User: The target is a metallopeptidase family protein from Rhodobacterales, possibly one domain of it: MRHDDAHFERIARETVEAFPPALLKAAREVSLRVAEWPTPEMMADLDIRDPRDLTGLYEGTPLPEKSFSDPAPWPDTVWLFRQPILAEWRERPGQSLDELIAHVTVHEFAHHFGWSDEEIGRIAPWWE

My starting binder is this nanobody: QVQLQESGGGLVQAGGSLRLSCAASGRLRSIIKAGWFRQAPGTEREFVAAISWYSGDTYYADSVKGRFTISIDKAKNTVYLQMNSLKPEDTAVYYCAALKRTRDGSAISYWGQGTQVTVSS

Here is the predicted structure of the unmutated complex.
Amino acid sequence: MRHDDAHFERIARETVEAFPPALLKAAREVSLRVAEWPTPEMMADLDIRDPRDLTGLYEGTPLPEKSFSDPAPWPDTVWLFRQPILAEWRERPGQSLDELIAHVTVHEFAHHFGWSDEEIGRIAPWWE
Amino acid sequence: QVQLQESGGGLVQAGGSLRLSCAASGRLRSIIKAGWFRQAPGTEREFVAAISWYSGDTYYADSVKGRFTISIDKAKNTVYLQMNSLKPEDTAVYYCAALKRTRDGSAISYWGQGTQVTVSS
Repeated sequence: MRHDDAHFERIARETVEAFPPALLKAAREVSLRVAEWPTPEMMADLDIRDPRDLTGLYEGTPLPEKSFSDPAPWPDTVWLFRQPILAEWRERPGQSLDELIAHVTVHEFAHHFGWSDEEIGRIAPWWE
Repeated sequence: QVQLQESGGGLVQAGGSLRLSCAASGRLRSIIKAGWFRQAPGTEREFVAAISWYSGDTYYADSVKGRFTISIDKAKNTVYLQMNSLKPEDTAVYYCAALKRTRDGSAISYWGQGTQVTVSS
């Protein structure tokens, strides 16, 4: 119950709503989805053997590239994968599930903005 | 690497219906979404509808929501756009598109040639 799809979605949306104001409008345009597991097609496309290794996935074109390579924006999607996240949480002593959900959410949205790992650390320093 | 061919366009009276088809061929591995965009003369190309290749989740522009339905037949590699309750403002060239993941994690769009839809009063 506490760790169901609704909980993951709520924490992820709260995480997005805490983004800096300059980024919030763009972040709200990205579709957020929660699934139990990555699909076999996602795993094959990414050359992943163990589904527990894929906690989230960004599907889209990063904002810096949209006006150059895509004349009209596709609806982008961030996926969170519940069972992989739960598996990682169970292996990490001292980290709350909510913090891990937020961490994965920030990481996947970073792809939408085209951020480096260093830029992500500036925006969500609590996850490093 | 992805070839897209639209069909089903034409002239229809306001309130009518049309069904567009898009046959996809070539290297279809790693397609993320397939969809439809449209462009009227003197305007920019705009998003109409998309479907996630893996999950089947659908996405619609506000202007068409409730009137248009996107679907996919993966066995035939064909994407459909059912357009109901058509209005003169729906008049445009409709383009099929596919969004494909690249090896570096980015994505590239592929486009069809377009099919004309004209809705008369």

Where is the site?

Advisor: It spans target helices around Asp45 and His111, strands around Glu59 and Trp79, and loops including Trp74. Numbering is sequential along each chain, not an antibody scheme. All structures and effects here are computed, not measured by experiment.

User: Does L99H with A107L, both in CDR3, bind better or worse than the start?

Advisor: Worse; predicted binding drops. Neither design settles into a reliable pose, so contacts cannot explain the difference. The start remains the best design so far.

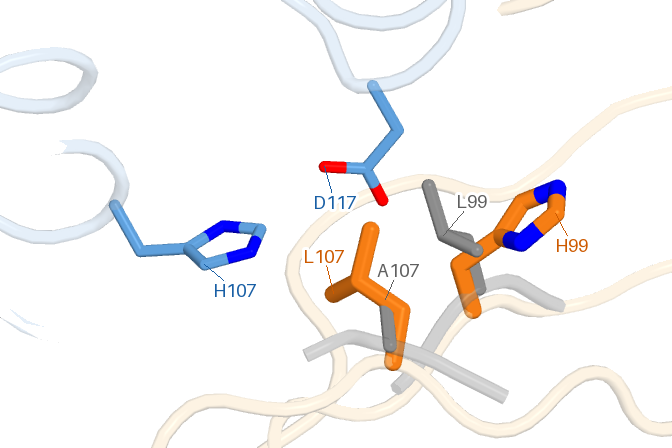
A107L and L99H near target His107 and Asp117, overlaid on the new pose, with old side chains gray, new ones orange and target residues blue. In every panel, a dashed line is a polar contact in that particular model; some don't hold up in repeat predictions, and the text doesn't count them.

User: What's the verdict on G105Y with S109T in CDR3?

Advisor: Favorable: stronger predicted binding. A credible pose emerges, with binder Tyr105 against target His111, and binder Thr109 both packing and hydrogen-bonding with target Trp74. An aromatic ring offers surface that glycine lacks, and threonine adds a methyl while keeping the hydroxyl. Either could help, and both carry forward.

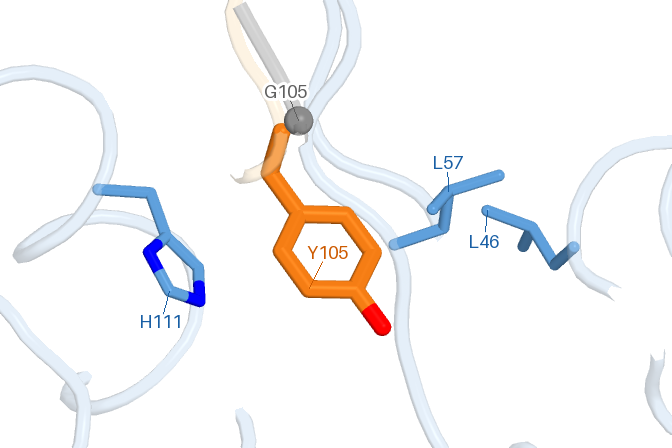
G105Y with target Leu46, Leu57 and His111.

User: Does K33T in CDR1, with Y105G, gain or lose affinity?

Advisor: It loses a great deal of predicted affinity and has no dependable pose. Binder Lys33 had lain against target Trp74 and hydrogen-bonded to Thr77 and the Pro75 backbone. Threonine may be too short for that, but the ring against target His111 disappears too.

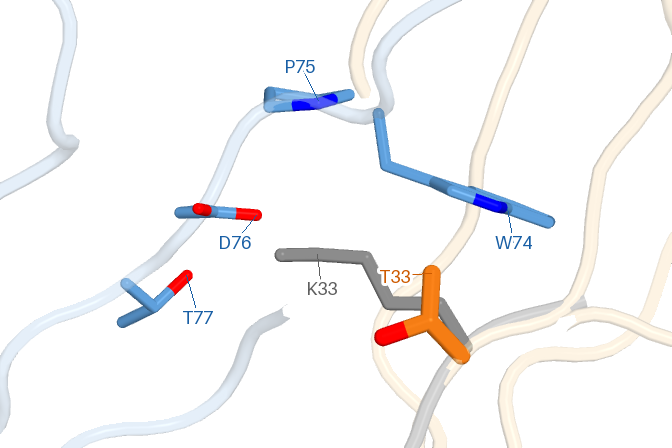
K33T on the earlier pose, with target Trp74, Pro75, Asp76 and Thr77.

User: Would W53R in CDR2 and D104R in CDR3 hold the target more firmly?

Advisor: Yes, more firmly in the model. Neither old residue had a stable contact. Binder Arg53 now forms a salt bridge with target Asp45, and binder Arg104 rests on target Leu46. Added positive charge plausibly suits this acidic region, although binder Lys74 and Arg101 lose their bridges to target Glu41 and Glu59. This becomes the best design so far.

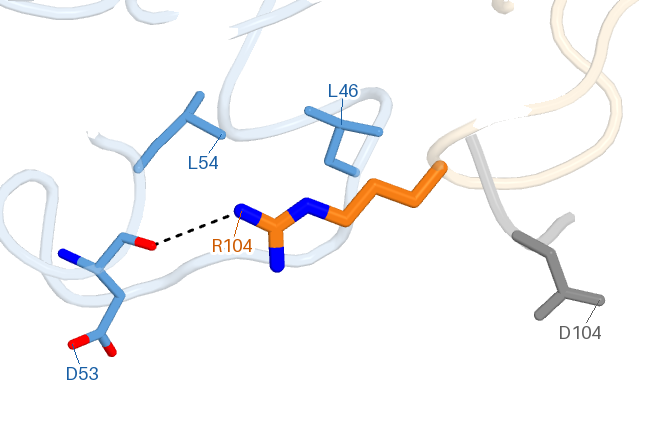
D104R overlaid on the new pose, with target Leu46, Asp53 and Leu54.

User: Do R29Q, S55Q, A98V and L99I, spread over all three CDRs, strengthen the hold?

Advisor: No, predicted binding gets much weaker and the pose becomes uncertain. Binder Arg29 had bonded to target Asp47 and the Ala44 backbone. Binder Ser55 had met target Trp79, while binder Leu99 and, faintly, Ala98 had met target Trp74. Lost charge or altered shape could be responsible.

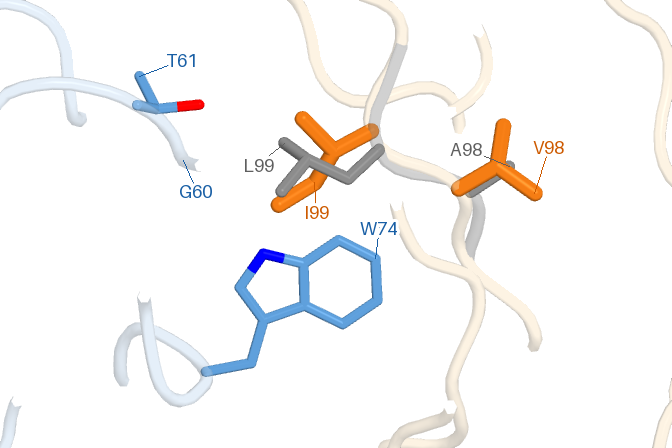
L99I and A98V with target Gly60, Thr61 and Trp74.

User: Do R29G and G35L in CDR1, with R53F and Y54K in CDR2, retain, exceed or fall short of the best design so far?

Advisor: They fall far short in the prediction, with no clear pose. Both arginines had paired with target aspartates, and binder Tyr54 had covered target Glu41, Met42, Asp45 and Glu59. Leucine also adds bulk where binder Gly35 skimmed target Trp74. No single change can be blamed.

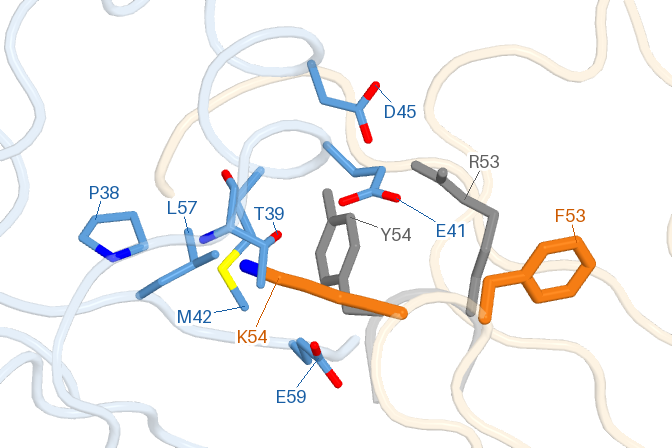
Y54K and R53F on the earlier pose, with target Glu41, Met42, Asp45 and Glu59.

User: Is S30G in CDR1 with R103G in CDR3 better or worse?

Advisor: Neither, predicted binding is about the same. Binder position 30 only grazes target Asp45 either way, and 103 has no lasting contact, so these side chains seem dispensable. The pair is not kept.

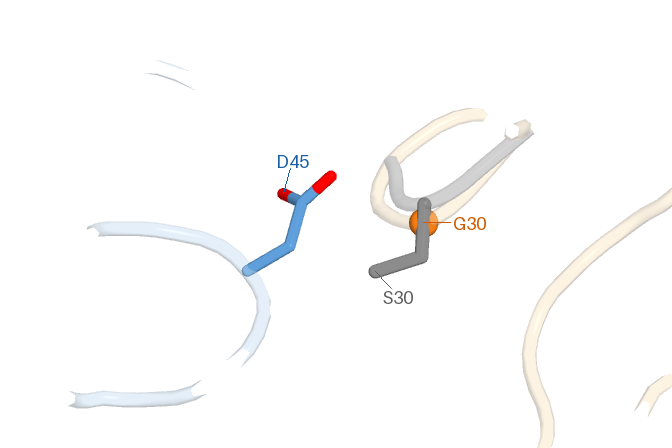
S30G with target Asp45.

User: How do I32R and A34M in CDR1 fare?

Advisor: Unfavorably: much weaker predicted binding. Binder Arg32 keeps isoleucine's contact with target Glu59 and adds a salt bridge to Asp45, while binder position 34 still just brushes target Trp74. Other bonds form, but binder Arg29 leaves the target Ala44 backbone and binder Ala50 leaves target Pro75. The larger residues may disturb the loop's fit.

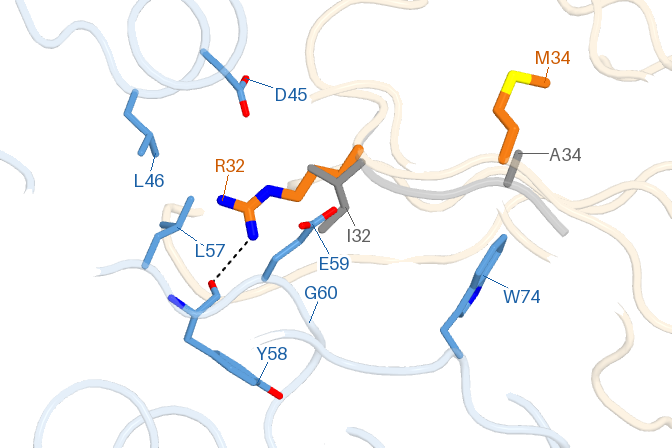
I32R and A34M with target Asp45, Glu59 and Trp74.

User: Is affinity gained or lost with R101L and R104M in CDR3?

Advisor: Much is lost, by prediction. Both arginines had lain on target Leu46; methionine still does, but leucine hardly reaches it. Binder Ala50 and Tyr54 also lose target Pro75 and Glu59, respectively. Looser packing or the removal of two positive charges may contribute.

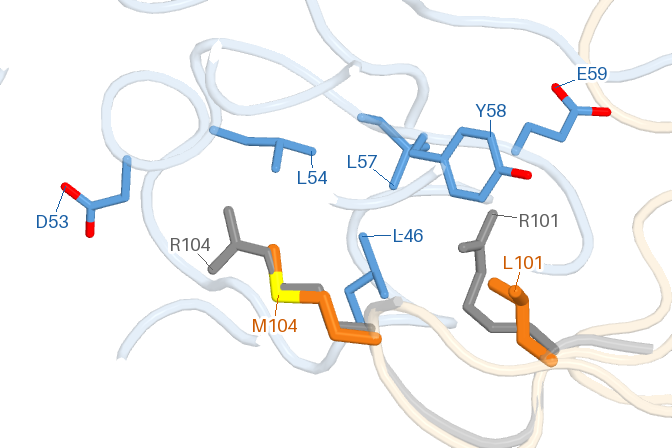
R104M and R101L with target Leu46, Asp53 and Leu57.

User: Would R101Y with Y105G grip more firmly?

Advisor: No, far less firmly in the model, which finds no trustworthy pose. The changes replace the binder's contacts with target Leu46 and His111. Another design lacking Tyr105 has already fared badly, so this says little about an aromatic at 101.

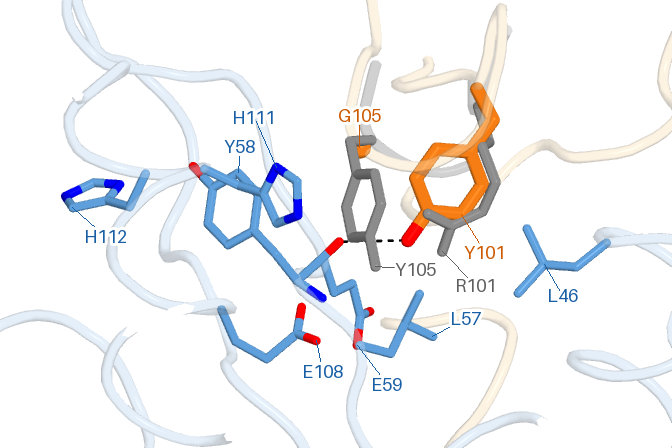
R101Y and Y105G with target Leu46, Leu57 and His111.

User: Does A34G with A97I, at the base of CDR3, strengthen binding?

Advisor: No, computed binding weakens sharply. Binder position 34 stays marginal, and Ile97 adds target Pro73 to alanine's contact with Trp74. Despite new salt bridges elsewhere, binder framework Phe37 loses target Ala72 and Trp74. The bulkier isoleucine may push that target loop away from the framework.

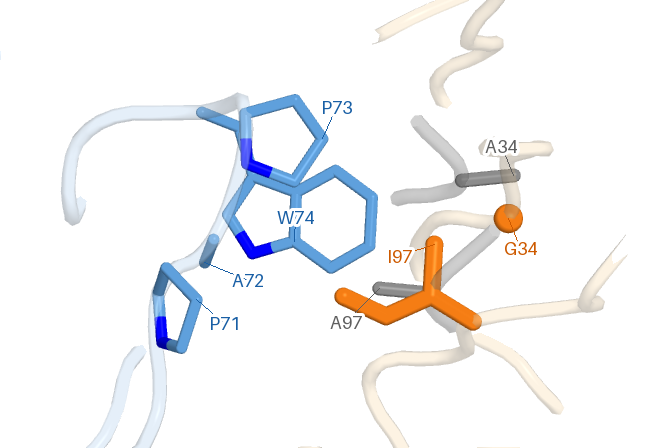
A97I and A34G with target Pro71, Ala72, Pro73 and Trp74.

User: How does S30G with K33Q compare with the best design so far?

Advisor: It retains about the same predicted binding. Binder Gln33 keeps lysine's contacts with target Trp74 and the Pro75 backbone but drops Thr77, while binder Lys74 regains target Glu41. Position 30 remains peripheral. A positive charge at 33 seems unnecessary, though the pair is not adopted.

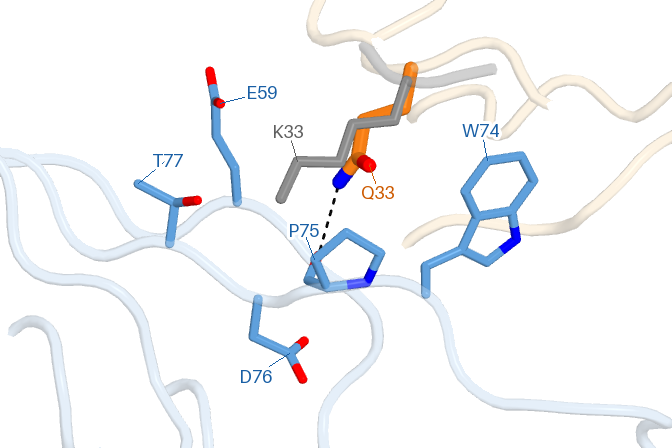
K33Q with target Glu59, Trp74, Pro75 and Thr77.

User: Is S52H in CDR2, with R104Y, Y105N and A107N, better or worse?

Advisor: Far worse; predicted binding drops and no pose is convincing. Binder Arg104 and Tyr105 had packed against target Leu46 and His111. Binder Ser52 and Ala107 had sat lightly by target Glu59 and the Gly60 loop, where bigger residues might crowd. These effects cannot be separated.

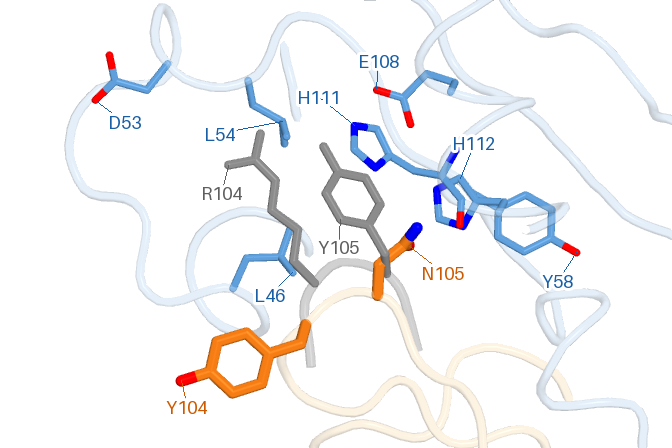
Y105N and R104Y on the earlier pose, with target Leu46 and His111.

User: What's the verdict on R29K with R104G?

Advisor: Unfavorable: weaker predicted binding. Binder Lys29 preserves the salt bridge to target Asp47 but trades the Ala44 backbone bond for packing on Asp45. Binder Gly104 loses target Leu46. Charge alone may not replace arginine at 29, or the missing side chain at 104 may be the cost.

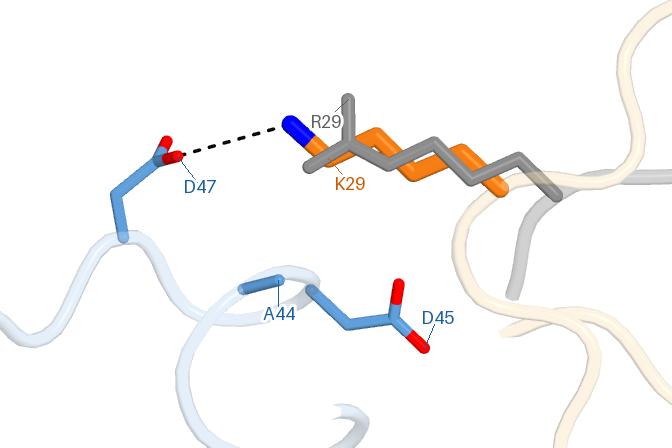
R29K with target Ala44, Asp45 and Asp47.

User: Does A97Y with S106V in CDR3 gain or lose affinity?

Advisor: It loses predicted affinity heavily, along with any well-defined pose. Valine cannot make binder Ser106's hydrogen bond to target Glu65, and tyrosine adds bulk where binder Ala97 met target Trp74. As with isoleucine, crowding at 97 is plausible but unproven.

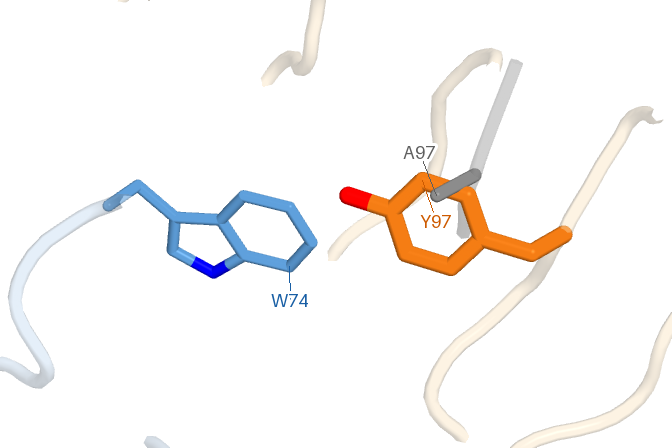
A97Y with target Trp74.

User: Would S30G and K33Q, joined by R101F and I108E in CDR3, hold more firmly?

Advisor: Yes, the predicted hold is firmer. Binder Gly30 now bonds through its backbone to target Asp45. Binder Gln33 bonds to target Glu59 and the Pro75 backbone while packing against Trp74 and Pro75. Binder Phe101 takes over arginine's contact with target Leu46, a natural hydrophobic match, and position 108 stays unengaged. The first two changes were neutral as a pair, so the gain probably needs at least one of the others. All four carry forward.

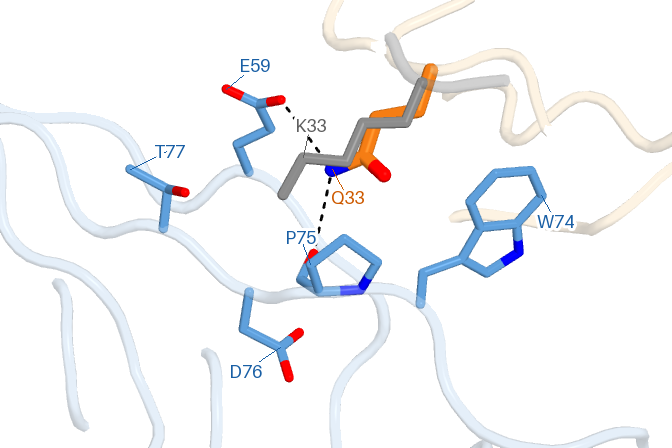
K33Q with target Glu59, Trp74, Pro75 and Thr77.

User: Does S55G with T109S strengthen the hold?

Advisor: No, predicted binding gets weaker. Binder Gly55 gives up target Trp79. Binder Ser109 keeps the hydrogen bond to target Trp74 but loses the packing, suggesting a role for threonine's methyl. Either loss could matter.

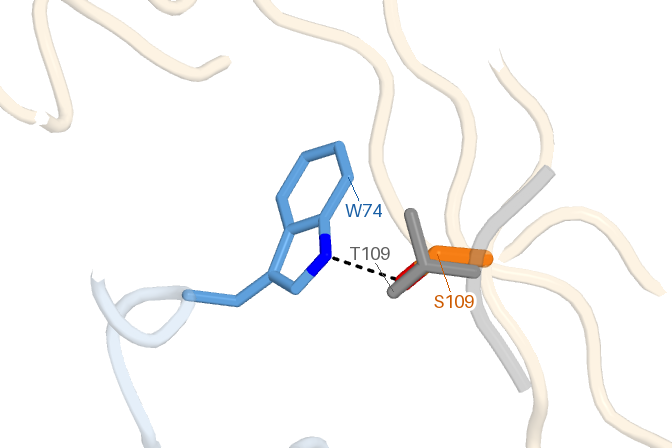
T109S with target Trp74.

User: Does L28T in CDR1 with R103G retain, exceed or fall short of the best design so far?

Advisor: It exceeds it in the prediction, and both changes stay. Binder position 28 has no persistent contact before or after, and Gly103, unlike the detached arginine, just grazes target Leu46. Elsewhere, binder Phe37 gains target Pro73 and binder Ser55 gains target Arg33. The edited residues' own contacts do not explain the gain, which may be indirect.

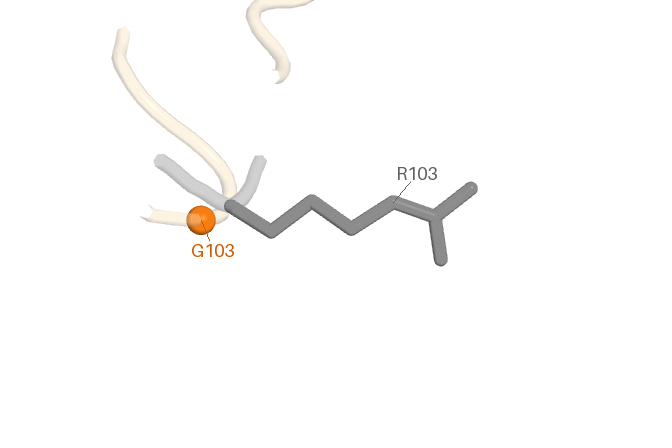
R103G, with no target residue near enough to draw.

User: Which design is best overall, and what does this target want?

Advisor: That last design, predicted to bind far better than the start, with a moderately confident interface: QVQLQESGGGLVQAGGSLRLSCAASGRTRGIIQAGWFRQAPGTEREFVAAISRYSGDTYYADSVKGRFTISIDKAKNTVYLQMNSLKPEDTAVYYCAALKFTGRYSAETYWGQGTQVTVSS

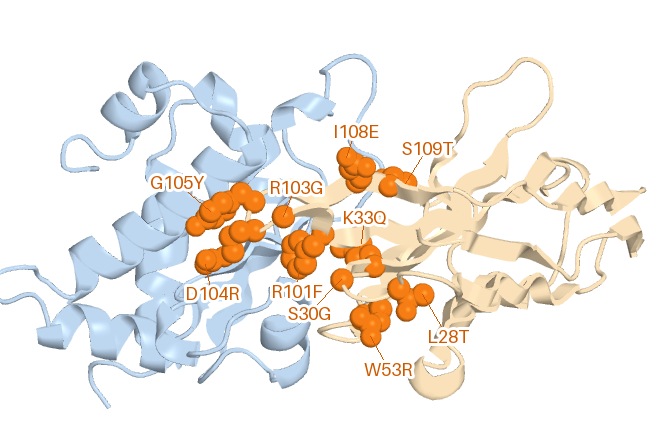
The final complex, target pale blue and binder pale orange, with side chains that differ from the start as orange spheres.

The predictions favor close packing around target Trp74, supplied by binder Gln33, Phe37, Ala50, Ala97, Leu99 and Thr109. They suit a small residue at 97, a long polar one at 33, and a hydroxyl plus methyl at 109.

At the target's acidic helix, they favor positive charge and hydrogen-bond donors: binder Arg53 pairs with target Glu41 and Asp45, binder Lys74 with target Glu41, and binder Tyr54 and Arg29 bond to target Asp45 and the Ala44 backbone, respectively. Target Leu46 takes binder Phe101 and Arg104, target His111 takes the ring of binder Tyr105, and target Trp79 takes binder Ser55.

They argue against removing Tyr105, replacing the arginines at 29, 53 or 104, or adding bulk at 32, 34 or 97. Because every change comes in a group, these preferences remain inferences.